# An antibody Fv against a Bacillus fibronectin type III domain-containing protein

Target sequence: MKSKAVEFVTPPKAPENFQYQDLKNKSVKLTWDTVSGAQKYRVYRFSVKIAEVSNPSWSTTYLTPGTAYNFFVTAVGEGGESKQSNWIYFTAPKE

Starting Fv, numbered sequentially along each chain: VH: QVQLQQSDAELVKPGASVKISCKASGYTYTHYAIHWVKQKPEQGLEWIGYISLEFGDTKYNEKFKGKATLTADKSSSTAYMQLNSLTSEDSAVYFCKMDEYLYWGQGTTLTVSS VL: DIVMTQSQKFMSTSLGNRVSVTCKASQNIHKFLAWFQQKPGQSPKTLIYSASNRHSGVPDRFTGSGSGTDFTLTINNVQSEDLAEYFCQQILSAPYTFGGGTKLEIK

Here is the predicted structure of the unmutated complex.
């Protein structure tokens, strides 16, 4: 007797509405929509994971003025890591 | 100000292993990785991989998987790169650098004598 | 992998001249490119980040331009201390590849 094990290893959906706000020369707030099934989110800067957070937001006061940044986020749940969100791009003001 | 201080030059025999250190100071913590770069004379620069000091996460250039192992000690703000099964092709200057702050260590010269 | 190409391996110029070092990416990297200067026997020094921003302490005769796939480092009024190798690096995604370098000679 042969059983087909069907394991629902389905990652969460990619985060949507990933955006930045309150951008200043050294600080920014990033936000995105809550993802069903997510246990945490991963924040990537220059494609390097720099944070894991439980809420759909992340903030920093450690931007380098004048620098162009890129970010994306992923959701992590029982089925693993989602695809990337939209990418966001911004340049921190010099002052 | 950020400083990256690397360990001293190494002279080793083929087949040995070596561990190069990179100590970061003058930083405010948590948001960066330490990257490692290889430079051979006349062959340019190759990115080896990075390690997150906060998370211990690593990523490797496929060319260096199995050759390099990256570790970190968060309490001392020190990253390490171990190079295994050394051959003359591993003779190079190895740099660490900090991603967001664009700072380079002074380099560690590795000579593998045959 | 994103391939970074510096087609000029060597360049020669005279004091006071203007030179341009080029770097081409095999795919769109937006503005996520840095330029480094390396003098003989020294570690690299960051000149330009985010394609066009001068790093602290870099003379304003160094300028970076471009976005997408075509990037240029321009050195105006070349000085004797500019004798070095210049290379680019994309910082968009791993592996964070470098250009092959351009050695500048000053006659």
């Amino acid at each position: 007797m042969k059983s087909k094990a069907v394991e629902f290893v389905t990652p969460p959906k990619a985060p949507e509405n990933f955006q930045y706000q309150d951008l200043k020369n050294k600080s920014v707030k990033l936000t995105w929509d809550t993802v069903s099934g997510a246990q945490k989110y991963r924040v990537y800067r220059f494609s390097v994971k720099i944070a894991e957070v439980s809420n759909p937001s992340w903030s920093t006061t450690y931007l380098t003025p004048g620098t162009a940044y890129n970010f994306f986020v992923t959701a992590v749940g029982e089925g693993g890591e989602s695809k990337q969100s939209n990418w966001i791009y911004f340049t921190a003001p010099k002052e | 100000q950020v400083q990256l201080q690397q360990s001293d030059a190494e002279l080793v025999k083929p087949g040995a292993s070596v561990k190069i250190s990179c100590k970061a100071s003058g930083y405010t913590y948590t948001h960066y990785a330490i990257h490692w770069v290889k430079q051979k004379p006349e062959q340019g620069l190759e990115w080896i991989g990075y390690i997150s000091l906060e998370f211990g996460d690593t990523k490797y250039n496929e060319k260096f998987k199995g050759k390099a192992t990256l570790t970190a000690d968060k309490s001392s703000s020190t990253a390490y790169m171990q190079l295994n099964s050394l051959t003359s092709e591993d003779s190079a200057v190895y740099f660490c650098k900090m991603d967001e702050y664009l700072y380079w260590g002074q380099g560690t010269t590795l000579t593998v004598s045959s | 992998d994103i391939v970074m190409t510096q087609s000029q391996k060597f360049m020669s110029t005279s004091l006071g001249n203007r030179v341009s070092v080029t770097c081409k990416a095999s795919q769109n990297i937006h503005k996520f490119l840095a330029w480094f200067q390396q003098k003989p026997g020294q570690s690299p020094k960051t000149l330009i980040y985010s394609a066009s921003n001068r790093h602290s302490g870099v003379p304003d005769r160094f300028t970076g331009s471009g976005s997408g796939t075509d990037f240029t480092l321009t050195i105006n009024n070349v000085q004797s201390e500019d004798l070095a190798e210049y290379f680019c690096q994309q910082i968009l995604s791993a592996p964070y590849t470098f250009g092959g370098g351009t050695k500048l000679e000053i006659k």

All structures here are computed, so every effect on binding is a prediction rather than a measurement.

## 1. VH F55S

VH F55, in CDR-H2, lies against target strand residues K49, I50, A51 and E52. With F55S, the binder's predicted hold on the target loosens greatly, and the starting design remains the parent. The variant cannot be placed reliably on the target. Serine probably lacks the surface needed to cover this strand.

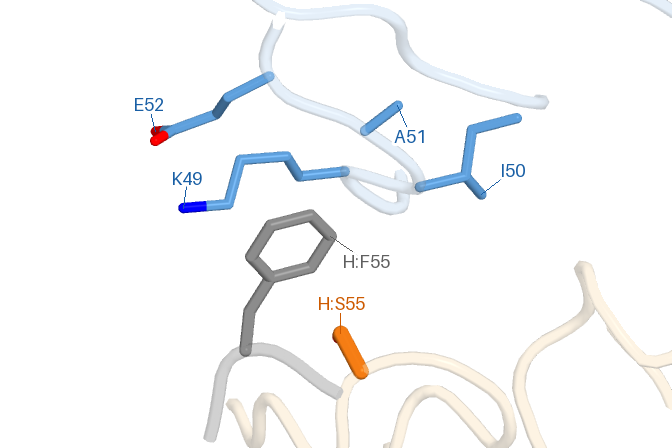
VH F55S beside target K49 to E52, with the old side chain gray, the new one orange and target residues blue. These views use one predicted model apiece and draw its polar contacts as dashes; the discussion ignores those that don't recur across predictions.

## 2. VL H30E

The binder is altered by H30E in CDR-L1, where histidine rests against target Y89. Its predicted grip is thereby much loosened, and the mutation is dropped. No dependable binding geometry emerges, but a carboxylate may be a poor partner for the electron-rich tyrosine ring.

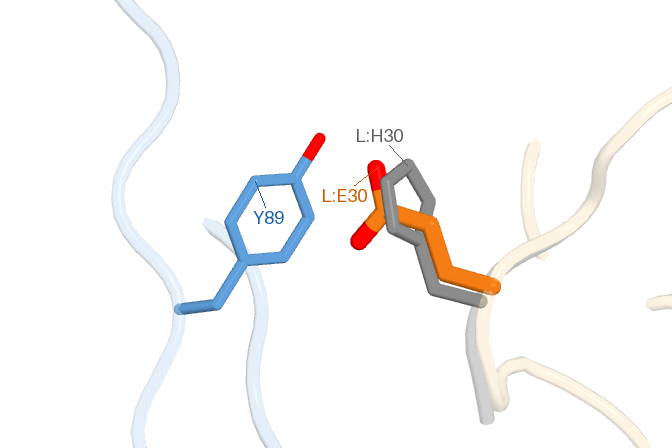
VL H30E near target Y89, with the variant laid onto the parent's pose.

## 3. VH E100D

VH E100, in CDR-H3, lies along target R45 and forms a salt bridge with it. E100D yields a looser predicted binder and is not kept.

The pose shifts, and the aspartate touches target F46 instead. New contacts form elsewhere, but VL H30 leaves target Y89 and VL S50 leaves target A68. Since charge is conserved, the shorter reach probably drives the rearrangement.

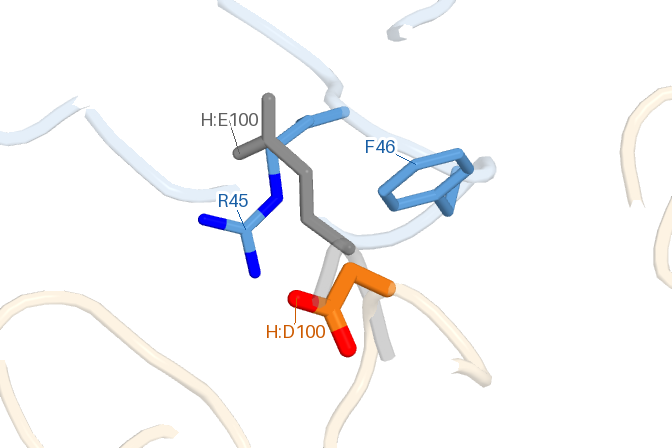
VH E100D with target R45 and F46, the parent laid onto the new pose.

## 4. VH Y101L / VL H30N

VH Y101, in CDR-H3, has no stable target contact, while VL H30 touches target Y89. Y101L/H30N makes for a worse binder in the prediction, so the parent stands.

The leucine meets target T64, and the asparagine trades target Y89 for W87. VL S50 moves from target A68 to N70, while VL Y49 takes up A68. Leaving Y89 may contribute, but the two mutations cannot be judged separately.

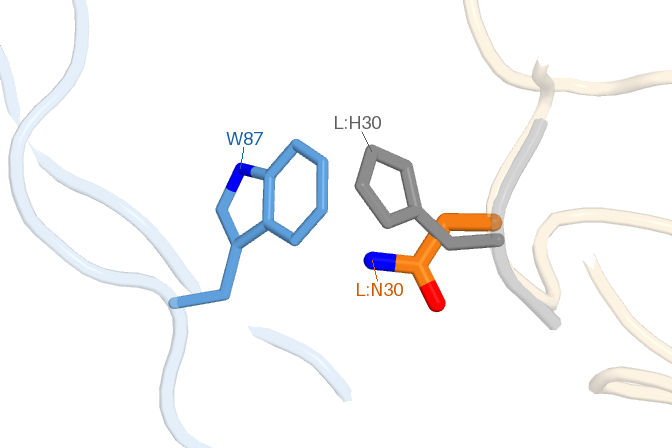
VL H30N near target W87, the parent laid onto the new pose.

## 5. VH Y101W

Y101W puts a larger aromatic in place of the same unengaged tyrosine. The computed verdict is a probable improvement, and this variant becomes the parent. The indole settles against target loop residue F46, apparently reaching nonpolar surface that tyrosine leaves unused.

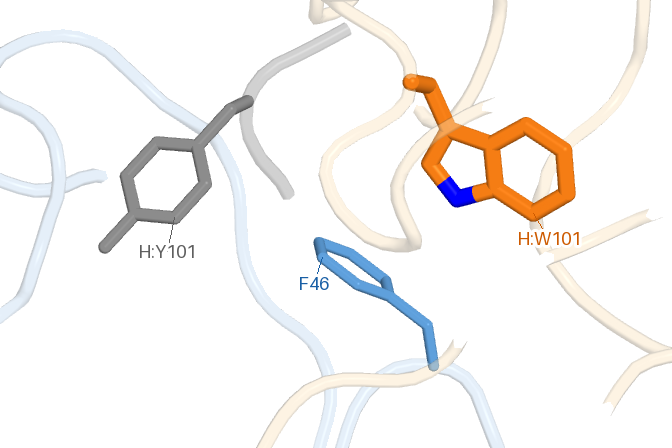
VH Y101W beside target F46, the earlier binder laid onto the new pose.

## 6. VH A33L / VL N53S

VH A33, in CDR-H1, only grazes target V48, and VL N53, in CDR-L2, hydrogen-bonds to the backbone of target G66. The A33L/N53S form is predicted to grip far less tightly and is discarded.

Serine keeps the hydrogen bond and leucine presses on V48, but VH F55 loses target E52. The bulkier leucine might displace CDR-H2, although either mutation could be responsible.

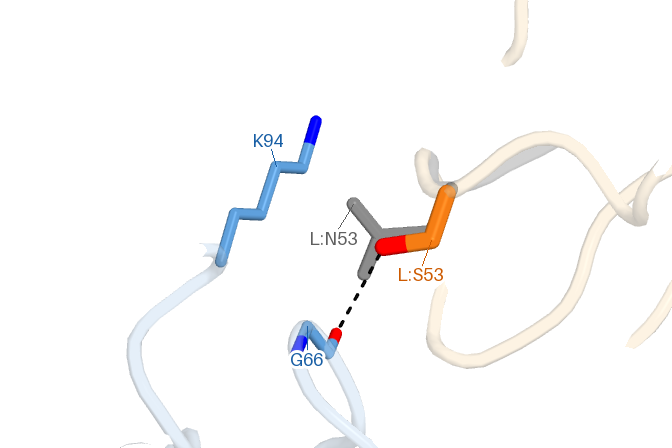
VL N53S with target G66 and K94.

## 7. VL Y96L

VL Y96, in CDR-L3, hydrogen-bonds to the backbone of target F46. With Y96L, the modelled hold loosens sharply, so tyrosine stays. Leucine finds no lasting contact, and VH F55 again loses target E52. The likely cause is that leucine has neither the reach nor the hydroxyl to bond to this loop.

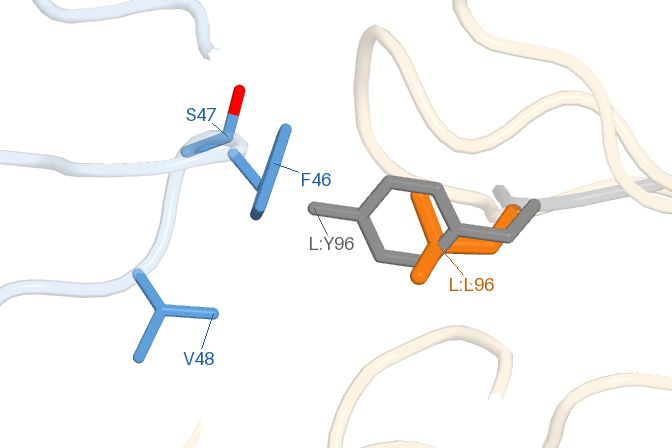
VL Y96L beside target F46, S47 and V48.

## 8. VL F32M

F32M alters a CDR-L1 ring that nestles among target F46, A68, Y69, N70 and Y89. The predicted grip is greatly loosened, and the parent is retained.

Of those partners, methionine keeps only N70, and VH F55 also parts from target E52. A flexible chain seems unable to replace a flat ring in this aromatic patch, even though both are hydrophobic.

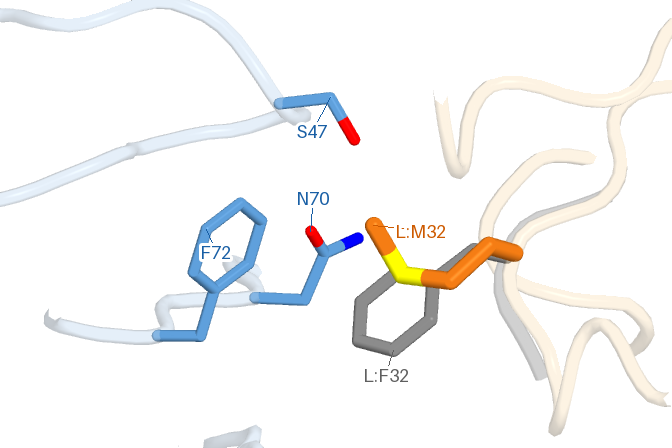
VL F32M with target S47, N70 and F72, the parent laid onto the new pose.

## 9. VL H30R

VL H30 still sits against target Y89. H30R yields a tighter predicted binder, which becomes the parent and carries VH Y101W along.

Arginine preserves the Y89 contact, while VL L92 slips off target W87. A cation–π interaction with Y89 is a plausible reason for the gain, and would also fit the poor result with glutamate here.

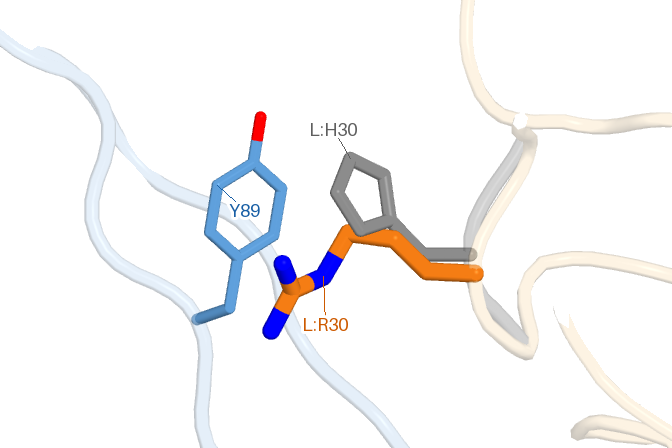
VL H30R beside target Y89.

## 10. VH S52H

VH S52, in CDR-H2, lightly brushes target V48 and K49. S52H is predicted to make for a worse binder and is left behind.

Histidine bonds to the K49 backbone, and VL L92 engages target S47 and W87. However, VH A33, VH Y50 and VL S50 lose contacts with target V48, S47 and A68, respectively, and VH D57 approaches the like-charged target E52. These costs appear to outweigh the new bonds.

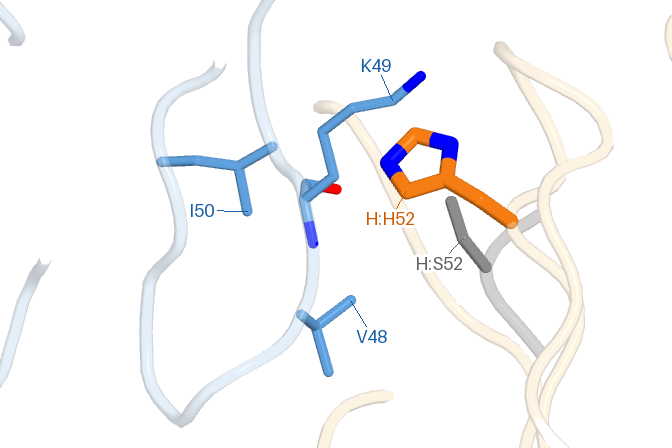
VH S52H with target V48, K49 and I50.

## 11. VL N53W

N53W replaces the amide that bonds to the backbone of target G66. The prediction is a large impairment, and asparagine is kept. Tryptophan gives up that bond and leans on target T91, suggesting that added bulk cannot substitute for the polar contact.

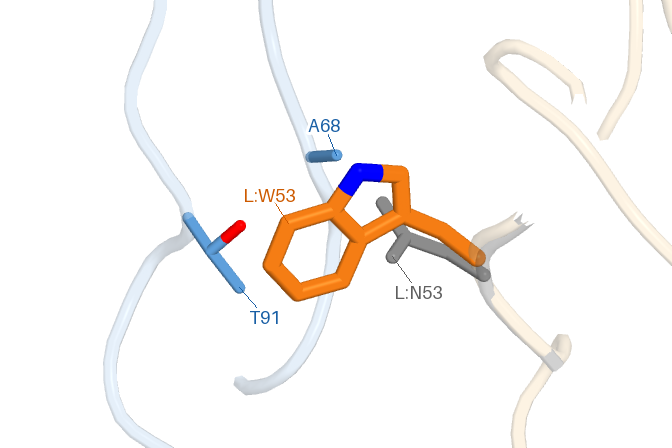
VL N53W with target A68 and T91, the parent laid onto the new pose.

## 12. VH I34M / VL S93R

Neither VH I34, in CDR-H1, nor VL S93, in CDR-L3, touches the target consistently. The I34M/S93R form is expected to grip more tightly, and both mutations pass into the parent.

Arginine lies against target W87, methionine makes no regular contact, and the backbone of VH H31 loses its hydrogen bond to target R45. Another arginine–aromatic pairing may help, but no variant separates it from an indirect effect of methionine.

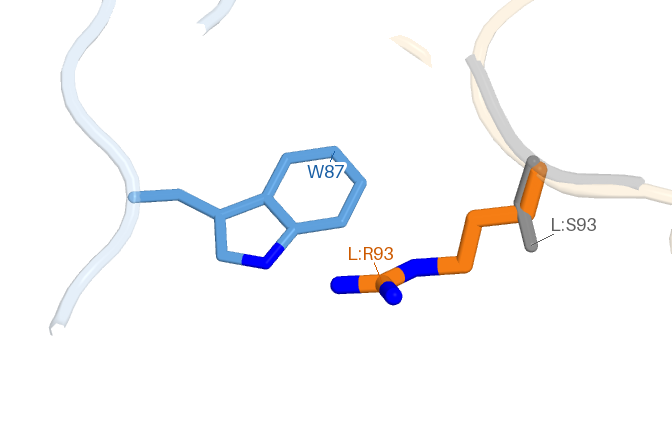
VL S93R beside target W87.

## 13. VL Y49S / VL L92N

Framework residue VL Y49 rests on target T67, while VL L92, in CDR-L3, skims target S47, N70, W87 and Y89. With Y49S/L92N, the computed hold loosens, and neither mutation is adopted.

Serine scarcely reaches T67, and asparagine only grazes S47 and N70, although VL I91 gains contact with target F46. Reduced nonpolar coverage at either site could explain the loss.

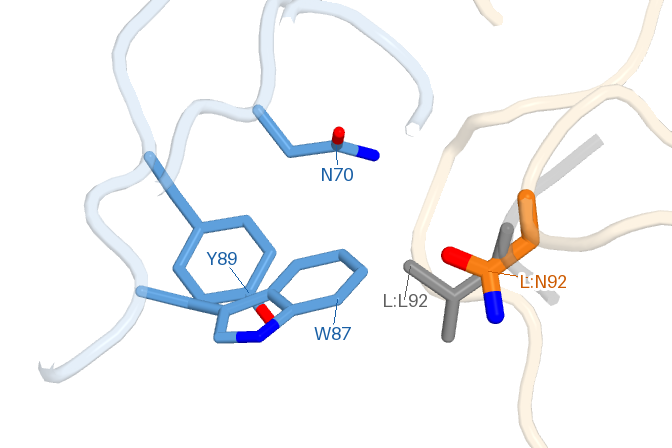
VL L92N with target N70, W87 and Y89.

## 14. VH W101K

The binder is altered by W101K, replacing an indole that now touches target F46 and T67. Its predicted grip is thereby loosened, so tryptophan remains.

The lysine and VH E100 hydrogen-bond to target T64, and VH D99 forms a salt bridge with target R45. These polar gains probably fail to repay the lost aromatic packing, partly because charged groups are costly to take out of water.

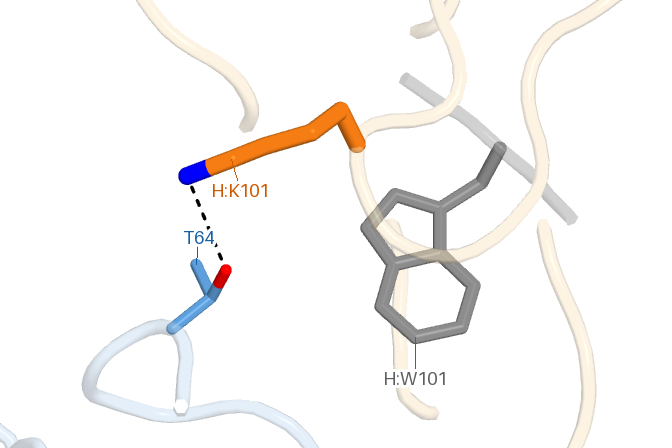
VH W101K near target T64, the parent laid onto the new pose.

## 15. VH Y50A

VH Y50, in CDR-H2, covers target V48 and hydrogen-bonds to the backbone of target S47. Y50A yields a far looser predicted binder and is set aside.

Alanine loses the bond and hardly reaches V48. Among other shifts, VH S52 and D57 bond to the backbone of target K49, but D57 loses its salt bridge to that lysine, and VL S50 loses its packing against target T67 and A68. The tyrosine seems to help seat both chains.

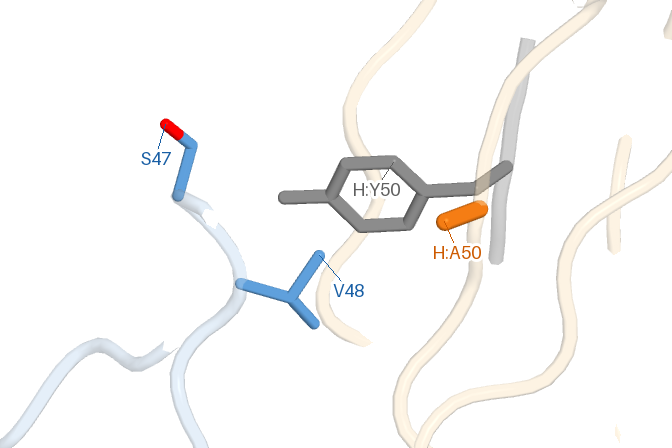
VH Y50A beside target S47 and V48.

## The resulting design and what the target wants

The best design combines VH I34M/Y101W with VL H30R/S93R. It is predicted to bind far better than the starting Fv, and its interface is modelled with confidence.

Final sequence: VH: QVQLQQSDAELVKPGASVKISCKASGYTYTHYAMHWVKQKPEQGLEWIGYISLEFGDTKYNEKFKGKATLTADKSSSTAYMQLNSLTSEDSAVYFCKMDEWLYWGQGTTLTVSS VL: DIVMTQSQKFMSTSLGNRVSVTCKASQNIRKFLAWFQQKPGQSPKTLIYSASNRHSGVPDRFTGSGSGTDFTLTINNVQSEDLAEYFCQQILRAPYTFGGGTKLEIK

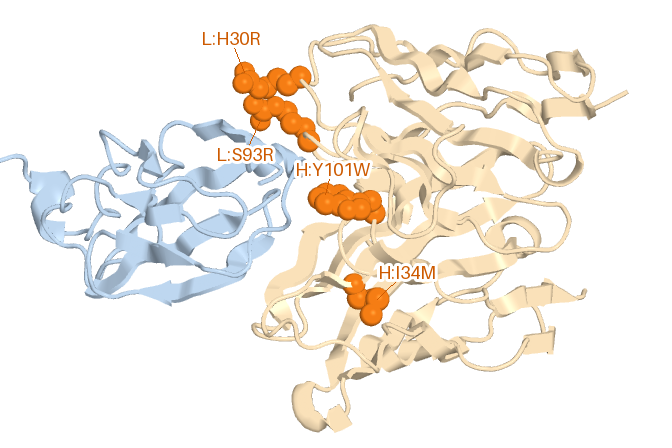
The final complex, with the target pale blue, the binder pale orange and the side chains that differ from the start as orange spheres.

The predictions favor an interface carried by aromatic side chains. VH Y50 and F55 cover the target stretch from S47 to E52, while VL F32, VL Y96 and VH W101 gather around target F46. Hydrogen bonds to the target backbone accompany this packing: VH Y50 to S47, VL Y96 to F46, VL N53 to G66 and VL S50 to A68. Arginine is favored at VL 30, against target Y89, and possibly at VL 93, against target W87, where it is tested only alongside VH I34M.

The predictions disfavor replacing the contact rings with small or flexible side chains, placing an acid beside target Y89, shortening VH E100, and adding bulk at VH 52 or VL 53. New polar contacts do not appear to be worth the loss of established packing.